The target was a polymerase nucleotidyl transferase domain-containing protein from Methanothrix.

Target sequence: MQFLAEPSWKKRVLGVLLYGSWARGDAGPDSDIDLCLVAPVAEDRAGLWREFVSHLRSEKYDLRIFEILPLYIKMAVIEEGSVLWSRDILELYEYFYPFRREWDDQKHRHTLSAGEVKELISAARRTRAGGGP

Starting minibinder sequence: MTEDERNIERAVRLFARRLLNPALSPEDRRKAAAGARAFLAFLRLILDPETPFAQRQFAEVERLT

Predicted starting complex, target first:
């Protein structure tokens, strides 16, 4: 049965991904099956979550809603995840792209090169003598 | 074959590799089999059971559990 193909579901769900230890291939015997729903336009995500869970009928799943996850978890889904279903795979990748850019920008902001460190030290020495912009 | 289908095959192979690991204790094998059966139940929700692709995935997981 393909309930995700029904119009009401296709409007709300852009994709379903497997992620976490099963997607990485390092799952242990007790590892949950980590599934992620991507629902950019859903108005009632808690209701959507409950509807989806009602179909799974197993406590083995850990179902998450992509849009409410912190960015670092979103990136784990994007980078490590395997798309198991999508209404439009190109739309899904286009939706993910801004998160990839934001993540890359954050990583660059938190890393200083050796040259940048030397420049900061030089600037600090100059400001001790009276500073300037 | 679509990207979704390739990803599903990869996932099935990961479950299979886990179950075929000879180092698993009997208890760990039972837990891994329970996980594979849960994944099979999920596949039955998202795949059209009339397609040859779906039937192959169901059979593969069933064979391992």

All structures and outcomes described here were computed rather than measured, and real binding may differ.

## Trial 1: A32Y

On a first pass, A32Y appeared to help predicted binding greatly. Ala32, in the binder's second helix, had only grazed target Pro29, whereas tyrosine lay against target Trp22, Gly28 and Pro29. Elsewhere, binder Leu14 reached target Trp22, binder Phe39 reached target Ile33, and binder Arg18 hydrogen-bonded to the backbone of target Gly25. The broad ring probably covered a surface that alanine had left open. This variant became the reference, the design against which subsequent mutations were made and judged.

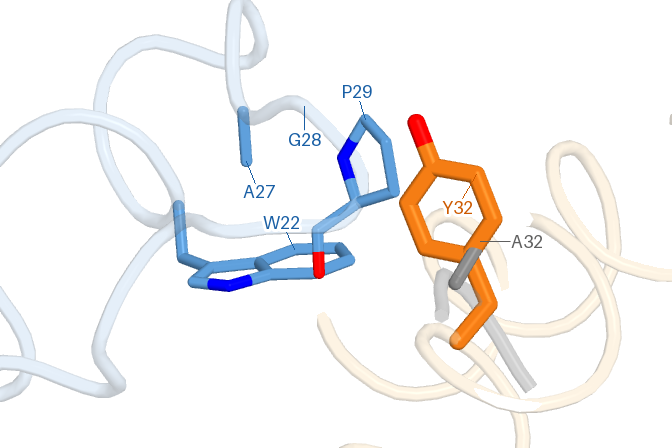
A32Y beside target Trp22, Ala27, Gly28 and Pro29, with the old side chain gray, the new one orange and target residues blue. Dashes in these pictures mark polar contacts in a single prediction; the discussion ignores those that don't recur across predictions.

## Trial 2: Y32Q

In short, the prediction for Y32Q was far worse. With glutamine replacing the ring that had met target Trp22, Gly28 and Pro29, the binder could not be placed reliably. A flexible, polar side chain was presumably a poor substitute for an aromatic face, and tyrosine was retained.

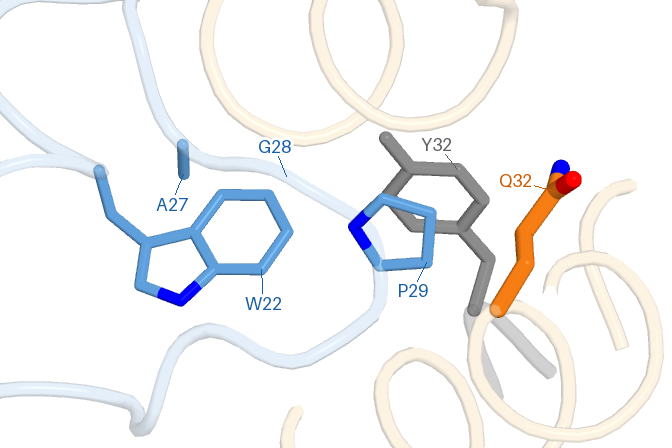
Y32Q with target Trp22, Ala27, Gly28 and Pro29.

## Trial 3: D4R

Next came D4R, which tended to leave modelled binding alone. Asp4, in the binder's first helix, had touched target Leu84 and Trp85 and hydrogen-bonded to the backbone of target Ser86. Arginine kept those neighbors and bonded to the backbone of target Leu84 instead. The exchange was apparently even despite the reversed charge, and it was not adopted.

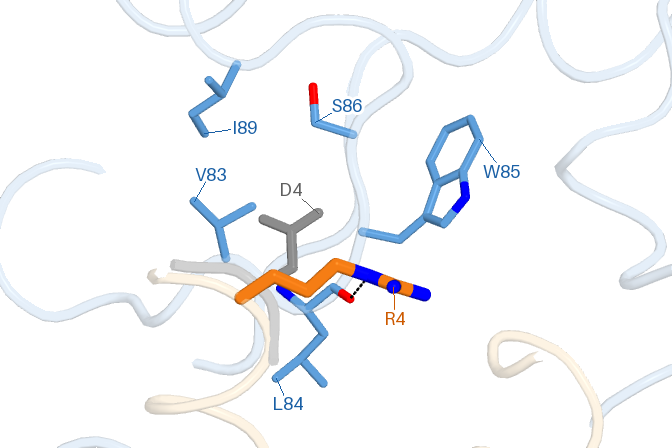
D4R with target Leu84, Trp85 and Ser86.

## Trial 4: N7S

As a variant of the reference, N7S was predicted to be a weaker binder. Serine preserved the hydrogen bond from the binder's first helix to the backbone of target Val83 and still touched target Ser82, but it lost asparagine's packing against Val83. The shorter side chain probably covered this strand less well, and asparagine stayed.

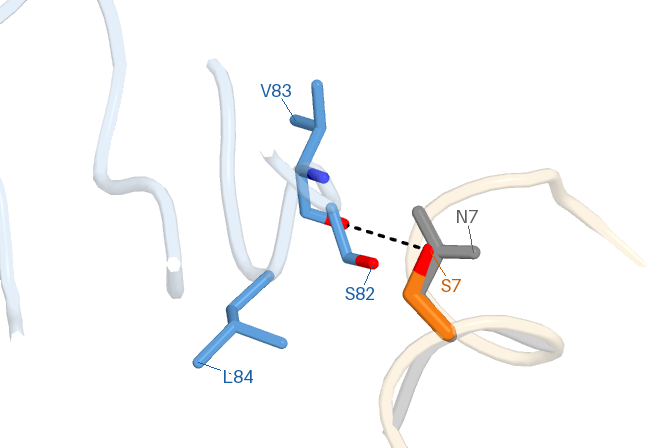
N7S with target Ser82, Val83 and Leu84.

## Trial 5: I8D

If tested, I8D was expected to finish far behind the reference. Binder Ile8 had rested against target Leu84, and the aspartate variant yielded no dependable arrangement of the complex. The likely cost was removing water from a charged group beside a nonpolar side chain. The mutation was discarded.

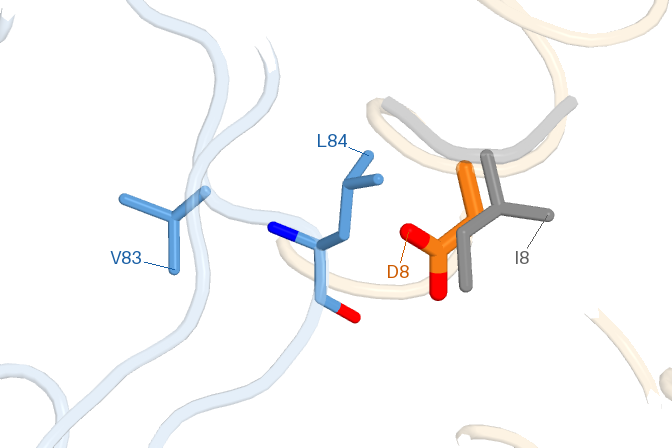
I8D laid onto the reference pose, with target Val83 and Leu84.

## Trial 6: L47F

At a glance, L47F seemed neutral for predicted binding. Leu47, in a binder loop, had made no consistent contact, whereas phenylalanine reached target Trp85. However, binder Asn7, Leu14 and Ile46 lost their packing with target Ser82, Trp22 and Leu84, respectively. These losses may have offset the gain, and the reference stood.

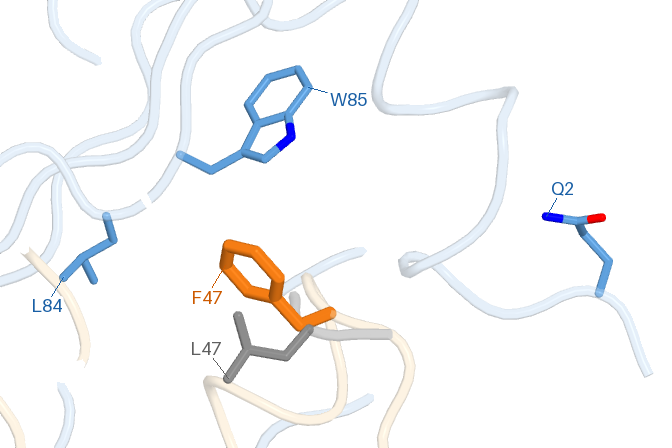
L47F with target Gln2, Leu84 and Trp85.

## Trial 7: F39I

Put briefly, the computed result for F39I was much worse. Phe39, in the binder's second helix, had spanned target Ile33 and Leu84, both on strands. With isoleucine, no trustworthy binding geometry emerged, suggesting that hydrophobicity was insufficient without the ring's reach or shape. Phenylalanine was kept.

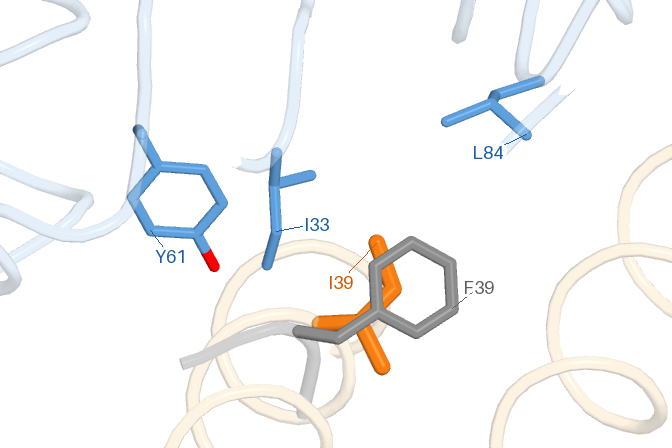
F39I with target Ile33, Tyr61 and Leu84.

## Trial 8: A38I

The next case was A38I, which tended to worsen modelled binding sharply. Binder Ala38 had sat against target Lys60 and Tyr61, with its backbone hydrogen-bonded to the latter. Isoleucine kept these interactions and added target Ile33 and Ser58, but binder Phe39 lost target Ile33 and binder Leu14 lost target Trp22. The branched side chain may have crowded the surrounding interface, and it was rejected.

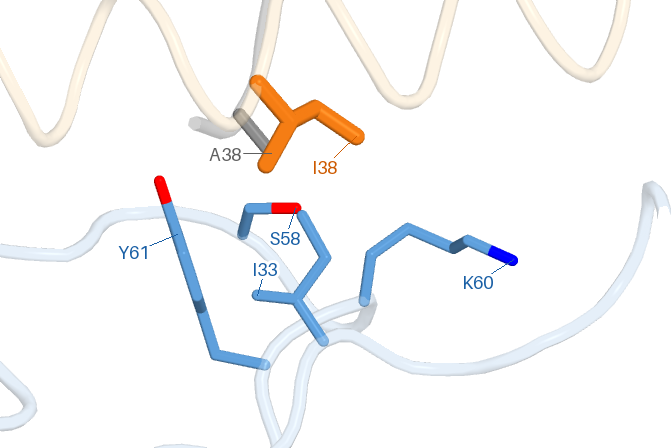
A38I with target Ile33, Ser58, Lys60 and Tyr61.

## Trial 9: L45H

Relative to the reference, L45H was a weaker binder in the prediction. Leu45, late in the binder's second helix, had contacted target His55 and Leu56. Histidine exchanged Leu56 for target Phe3, and hydrogen bonds formed with the target backbone at Phe3 and His55. These polar interactions apparently did not repay the loss of leucine's nonpolar fit, so leucine remained.

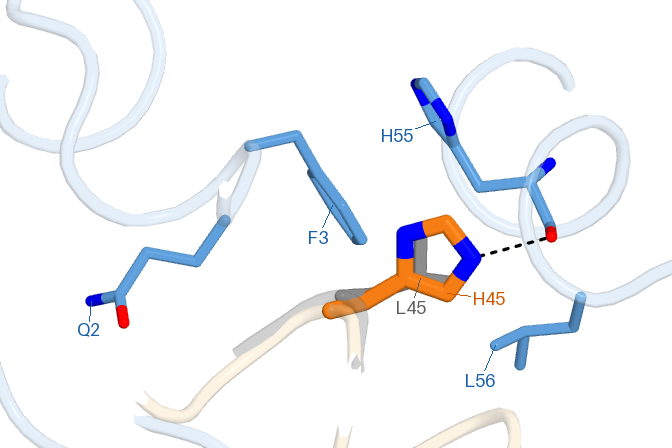
L45H with target Phe3, His55 and Leu56.

## Trial 10: F15V

In a test, F15V would be expected to trail the reference by a wide margin. Phe15, in the binder's first helix, had bridged target Trp22 and Ile33, but valine reached only Trp22. Binder Leu14 also lost target Trp22, and binder Phe39 lost target Ile33. Valine was probably too small to support this cluster, despite a new hydrogen bond from binder Tyr32 to the backbone of target Ala27. It was not kept.

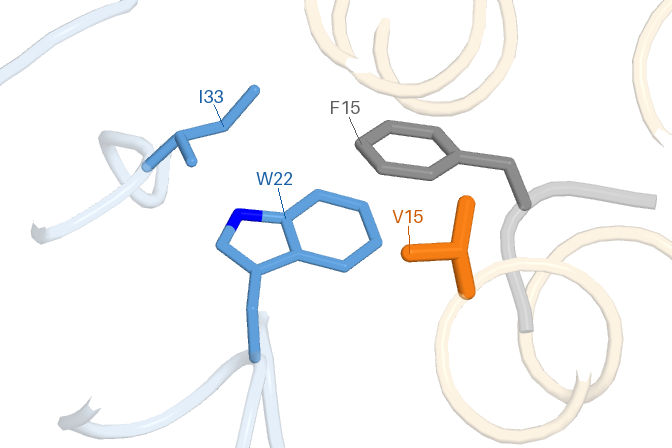
F15V with target Trp22 and Ile33.

## Trial 11: F42L

On a quick reading, F42L seemed to help predicted binding. Phe42, in the binder's second helix, had lain among target Val16, Leu35, Phe52, Leu56, Tyr61 and Leu84. Leucine gave up Val16 and Leu84, and the backbone hydrogen bond to target Tyr61 passed to binder Phe39. Binder Ile46 gained target Trp85, while binder Phe15 and Phe39 lost target Ile33. The smaller side chain may have let the helix settle more comfortably, although the contacts alone did not explain the improvement. This variant became the reference.

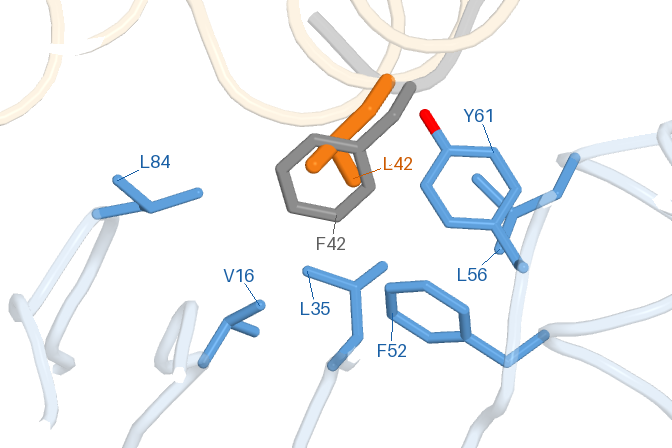
F42L with target Val16, Leu35, Phe52, Leu56, Tyr61 and Leu84.

## Trial 12: D4A

In a word, the prediction for D4A was better. Alanine retained only target Leu84, losing aspartate's contact with target Trp85 and its hydrogen bond to target Ser86. Elsewhere, binder Leu45 and Ile46 reached target Trp9 and the backbone of binder Lys31 bonded to target Lys60, while binder Leu42 lost target Phe52. A small, uncharged, helix-favoring residue may have suited this nonpolar spot better than either aspartate or arginine. D4A joined A32Y and F42L in the reference.

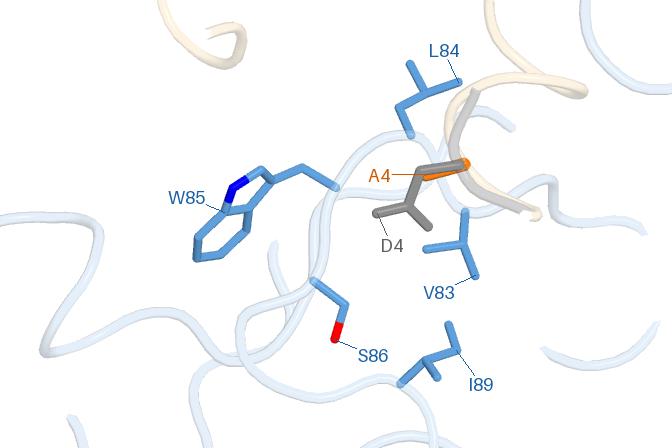
D4A with target Leu84, Trp85 and Ser86.

## Trial 13: A38R

Then came A38R, which tended to weaken computed binding. Arginine kept alanine's contacts with target Lys60 and Tyr61, but the interactions gained with D4A disappeared. Binder Leu45 instead met target Phe3 and Leu56, and the backbone of binder Ile46 bonded to target Gln2. As with isoleucine, added bulk may have shifted the helix, possibly compounded here by repulsion from target Lys60. Alanine was retained.

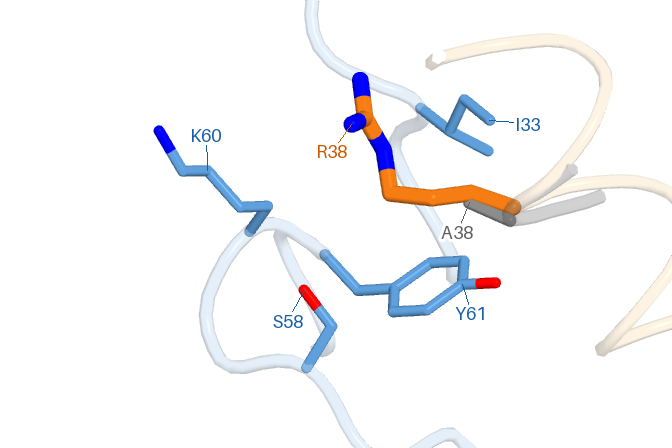
A38R with target Ile33, Ser58, Lys60 and Tyr61.

## Trial 14: Y32F

As a variant of the reference, Y32F was predicted to bind about equally well. Phenylalanine covered target Trp22, Gly28 and Pro29 just as tyrosine had. Together with the alanine and glutamine results, this suggested that the ring mattered and the hydroxyl was dispensable. The reference kept tyrosine.

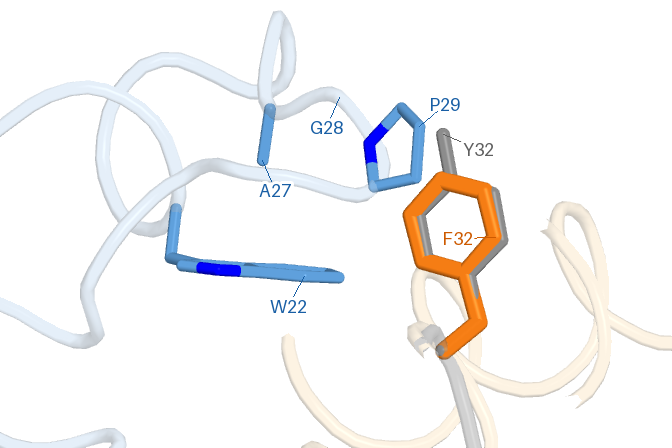
Y32F with target Trp22, Ala27, Gly28 and Pro29.

## Trial 15: R18K

If tested, R18K was expected to come out roughly level with the reference. Arg18, in the binder's first helix, had hydrogen-bonded to the target's loop backbone at Gly25 and Ala27. Lysine kept the Ala27 bond and leaned against target Trp22, which perhaps compensated for losing Gly25. Arginine stayed.

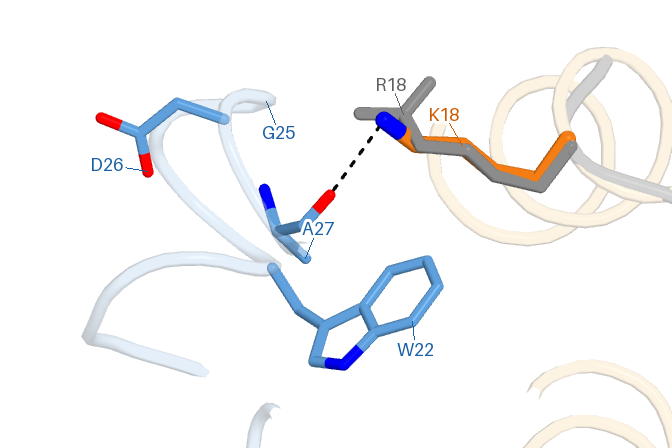
R18K with target Trp22, Gly25, Asp26 and Ala27.

## Trial 16: A11Y

At first sight, A11Y seemed neutral for modelled binding. Binder Ala11 had scarcely reached target Leu18, whereas tyrosine contacted target Leu18, Ala23, Ser82 and Leu84. Both it and binder Arg10 hydrogen-bonded to target Ser82, but binder Leu14 and Arg18 lost their hold on target Gly25. Gains along the strands may have been cancelled at the loop, and the mutation was not carried forward.

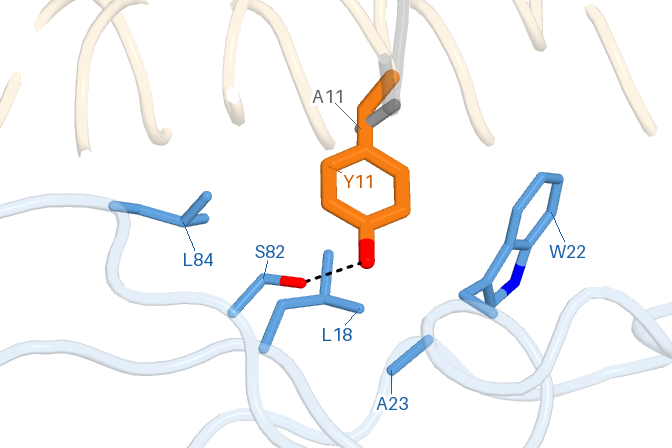
A11Y with target Leu18, Ala23, Ser82 and Leu84.

## Trial 17: I8V

Summed up in a word, the predicted effect of I8V was neutral. Valine maintained isoleucine's contact with target Leu84, and binder Glu3 newly touched target Ile89. Given the aspartate result, nonpolar character probably mattered more here than exact size. The reference was unchanged.

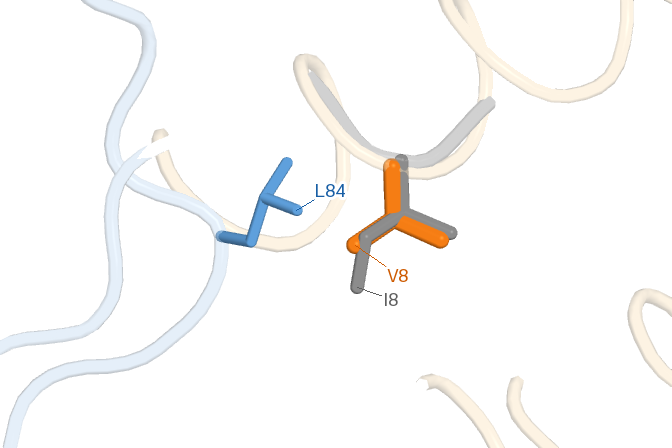
I8V with target Leu84.

## Trial 18: F39K

The following case was F39K, which tended to impair predicted binding severely. Binder Phe39 had still rested against target Leu84, and the lysine variant could not be positioned with any certainty. A flexible, charged chain presumably could not replace the ring on this nonpolar surface, and it was rejected.

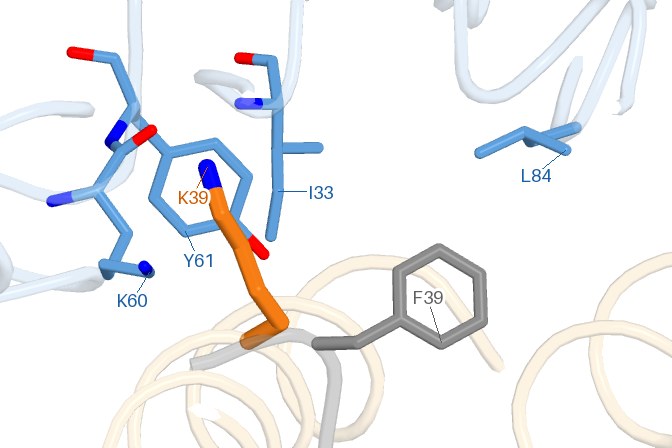
F39K laid onto the reference pose, with target Ile33, Lys60, Tyr61 and Leu84.

## Trial 19: F15I

Compared with the reference, F15I was modelled as a similarly effective binder. Isoleucine kept the contact with target Trp22, which binder Phe39 now also reached, and binder Arg10 bonded to the target backbone at Ala23 and Arg24. Against this, binder Leu14 lost target Trp22 and Gly25, and binder Lys31 lost its bond to target Lys60. Isoleucine may have supplied bulk that valine lacked, although valine had been tried in an earlier reference, where binder Phe15 also touched target Ile33. Phenylalanine remained.

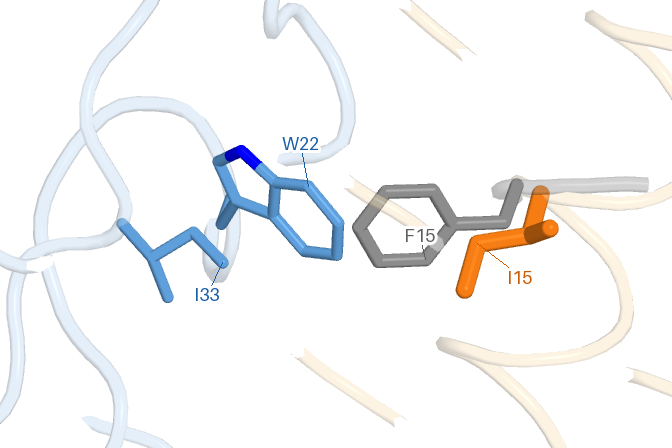
F15I with target Trp22 and Ile33.

## The final design and the target's preferences

The best design carried A32Y, F42L and D4A. It was predicted to bind far better than the starting design, with a confidently modelled interface.

Final sequence: MTEAERNIERAVRLFARRLLNPALSPEDRRKYAAGARAFLALLRLILDPETPFAQRQFAEVERLT

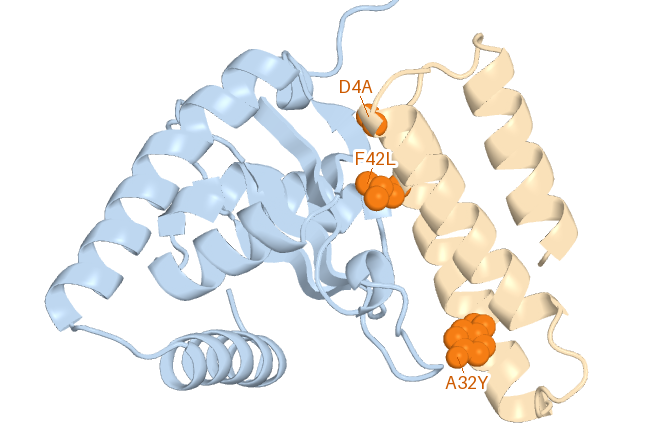
The final complex, with the target pale blue, the binder pale orange and the side chains changed by D4A, A32Y and F42L as orange spheres.

The predictions favored an aromatic ring at binder position 32, covering target Trp22, Gly28 and Pro29, supported by a sizeable hydrophobic residue at binder position 15 and arginine or lysine at 18. Around target Leu84, they favored phenylalanine at binder position 39, isoleucine or valine at 8 and alanine at 4, with binder Asn7 bonding to the adjacent target backbone. Along the rest of the binder's second helix, they preferred alanine at 38 against target Lys60 and Tyr61, leucine at 42 among target Leu35, Leu56 and Tyr61, and leucine at 45 beside target Trp9, Phe52 and His55.

The predictions disfavored removing the rings at binder positions 32 and 39, introducing charge at 8 or 39, enlarging 38, shortening 7, and placing valine at 15 or histidine at 45. Extra contacts at binder positions 11 and 47 brought no net benefit, suggesting that a side chain was worth adding only if the rest of the interface could accommodate it.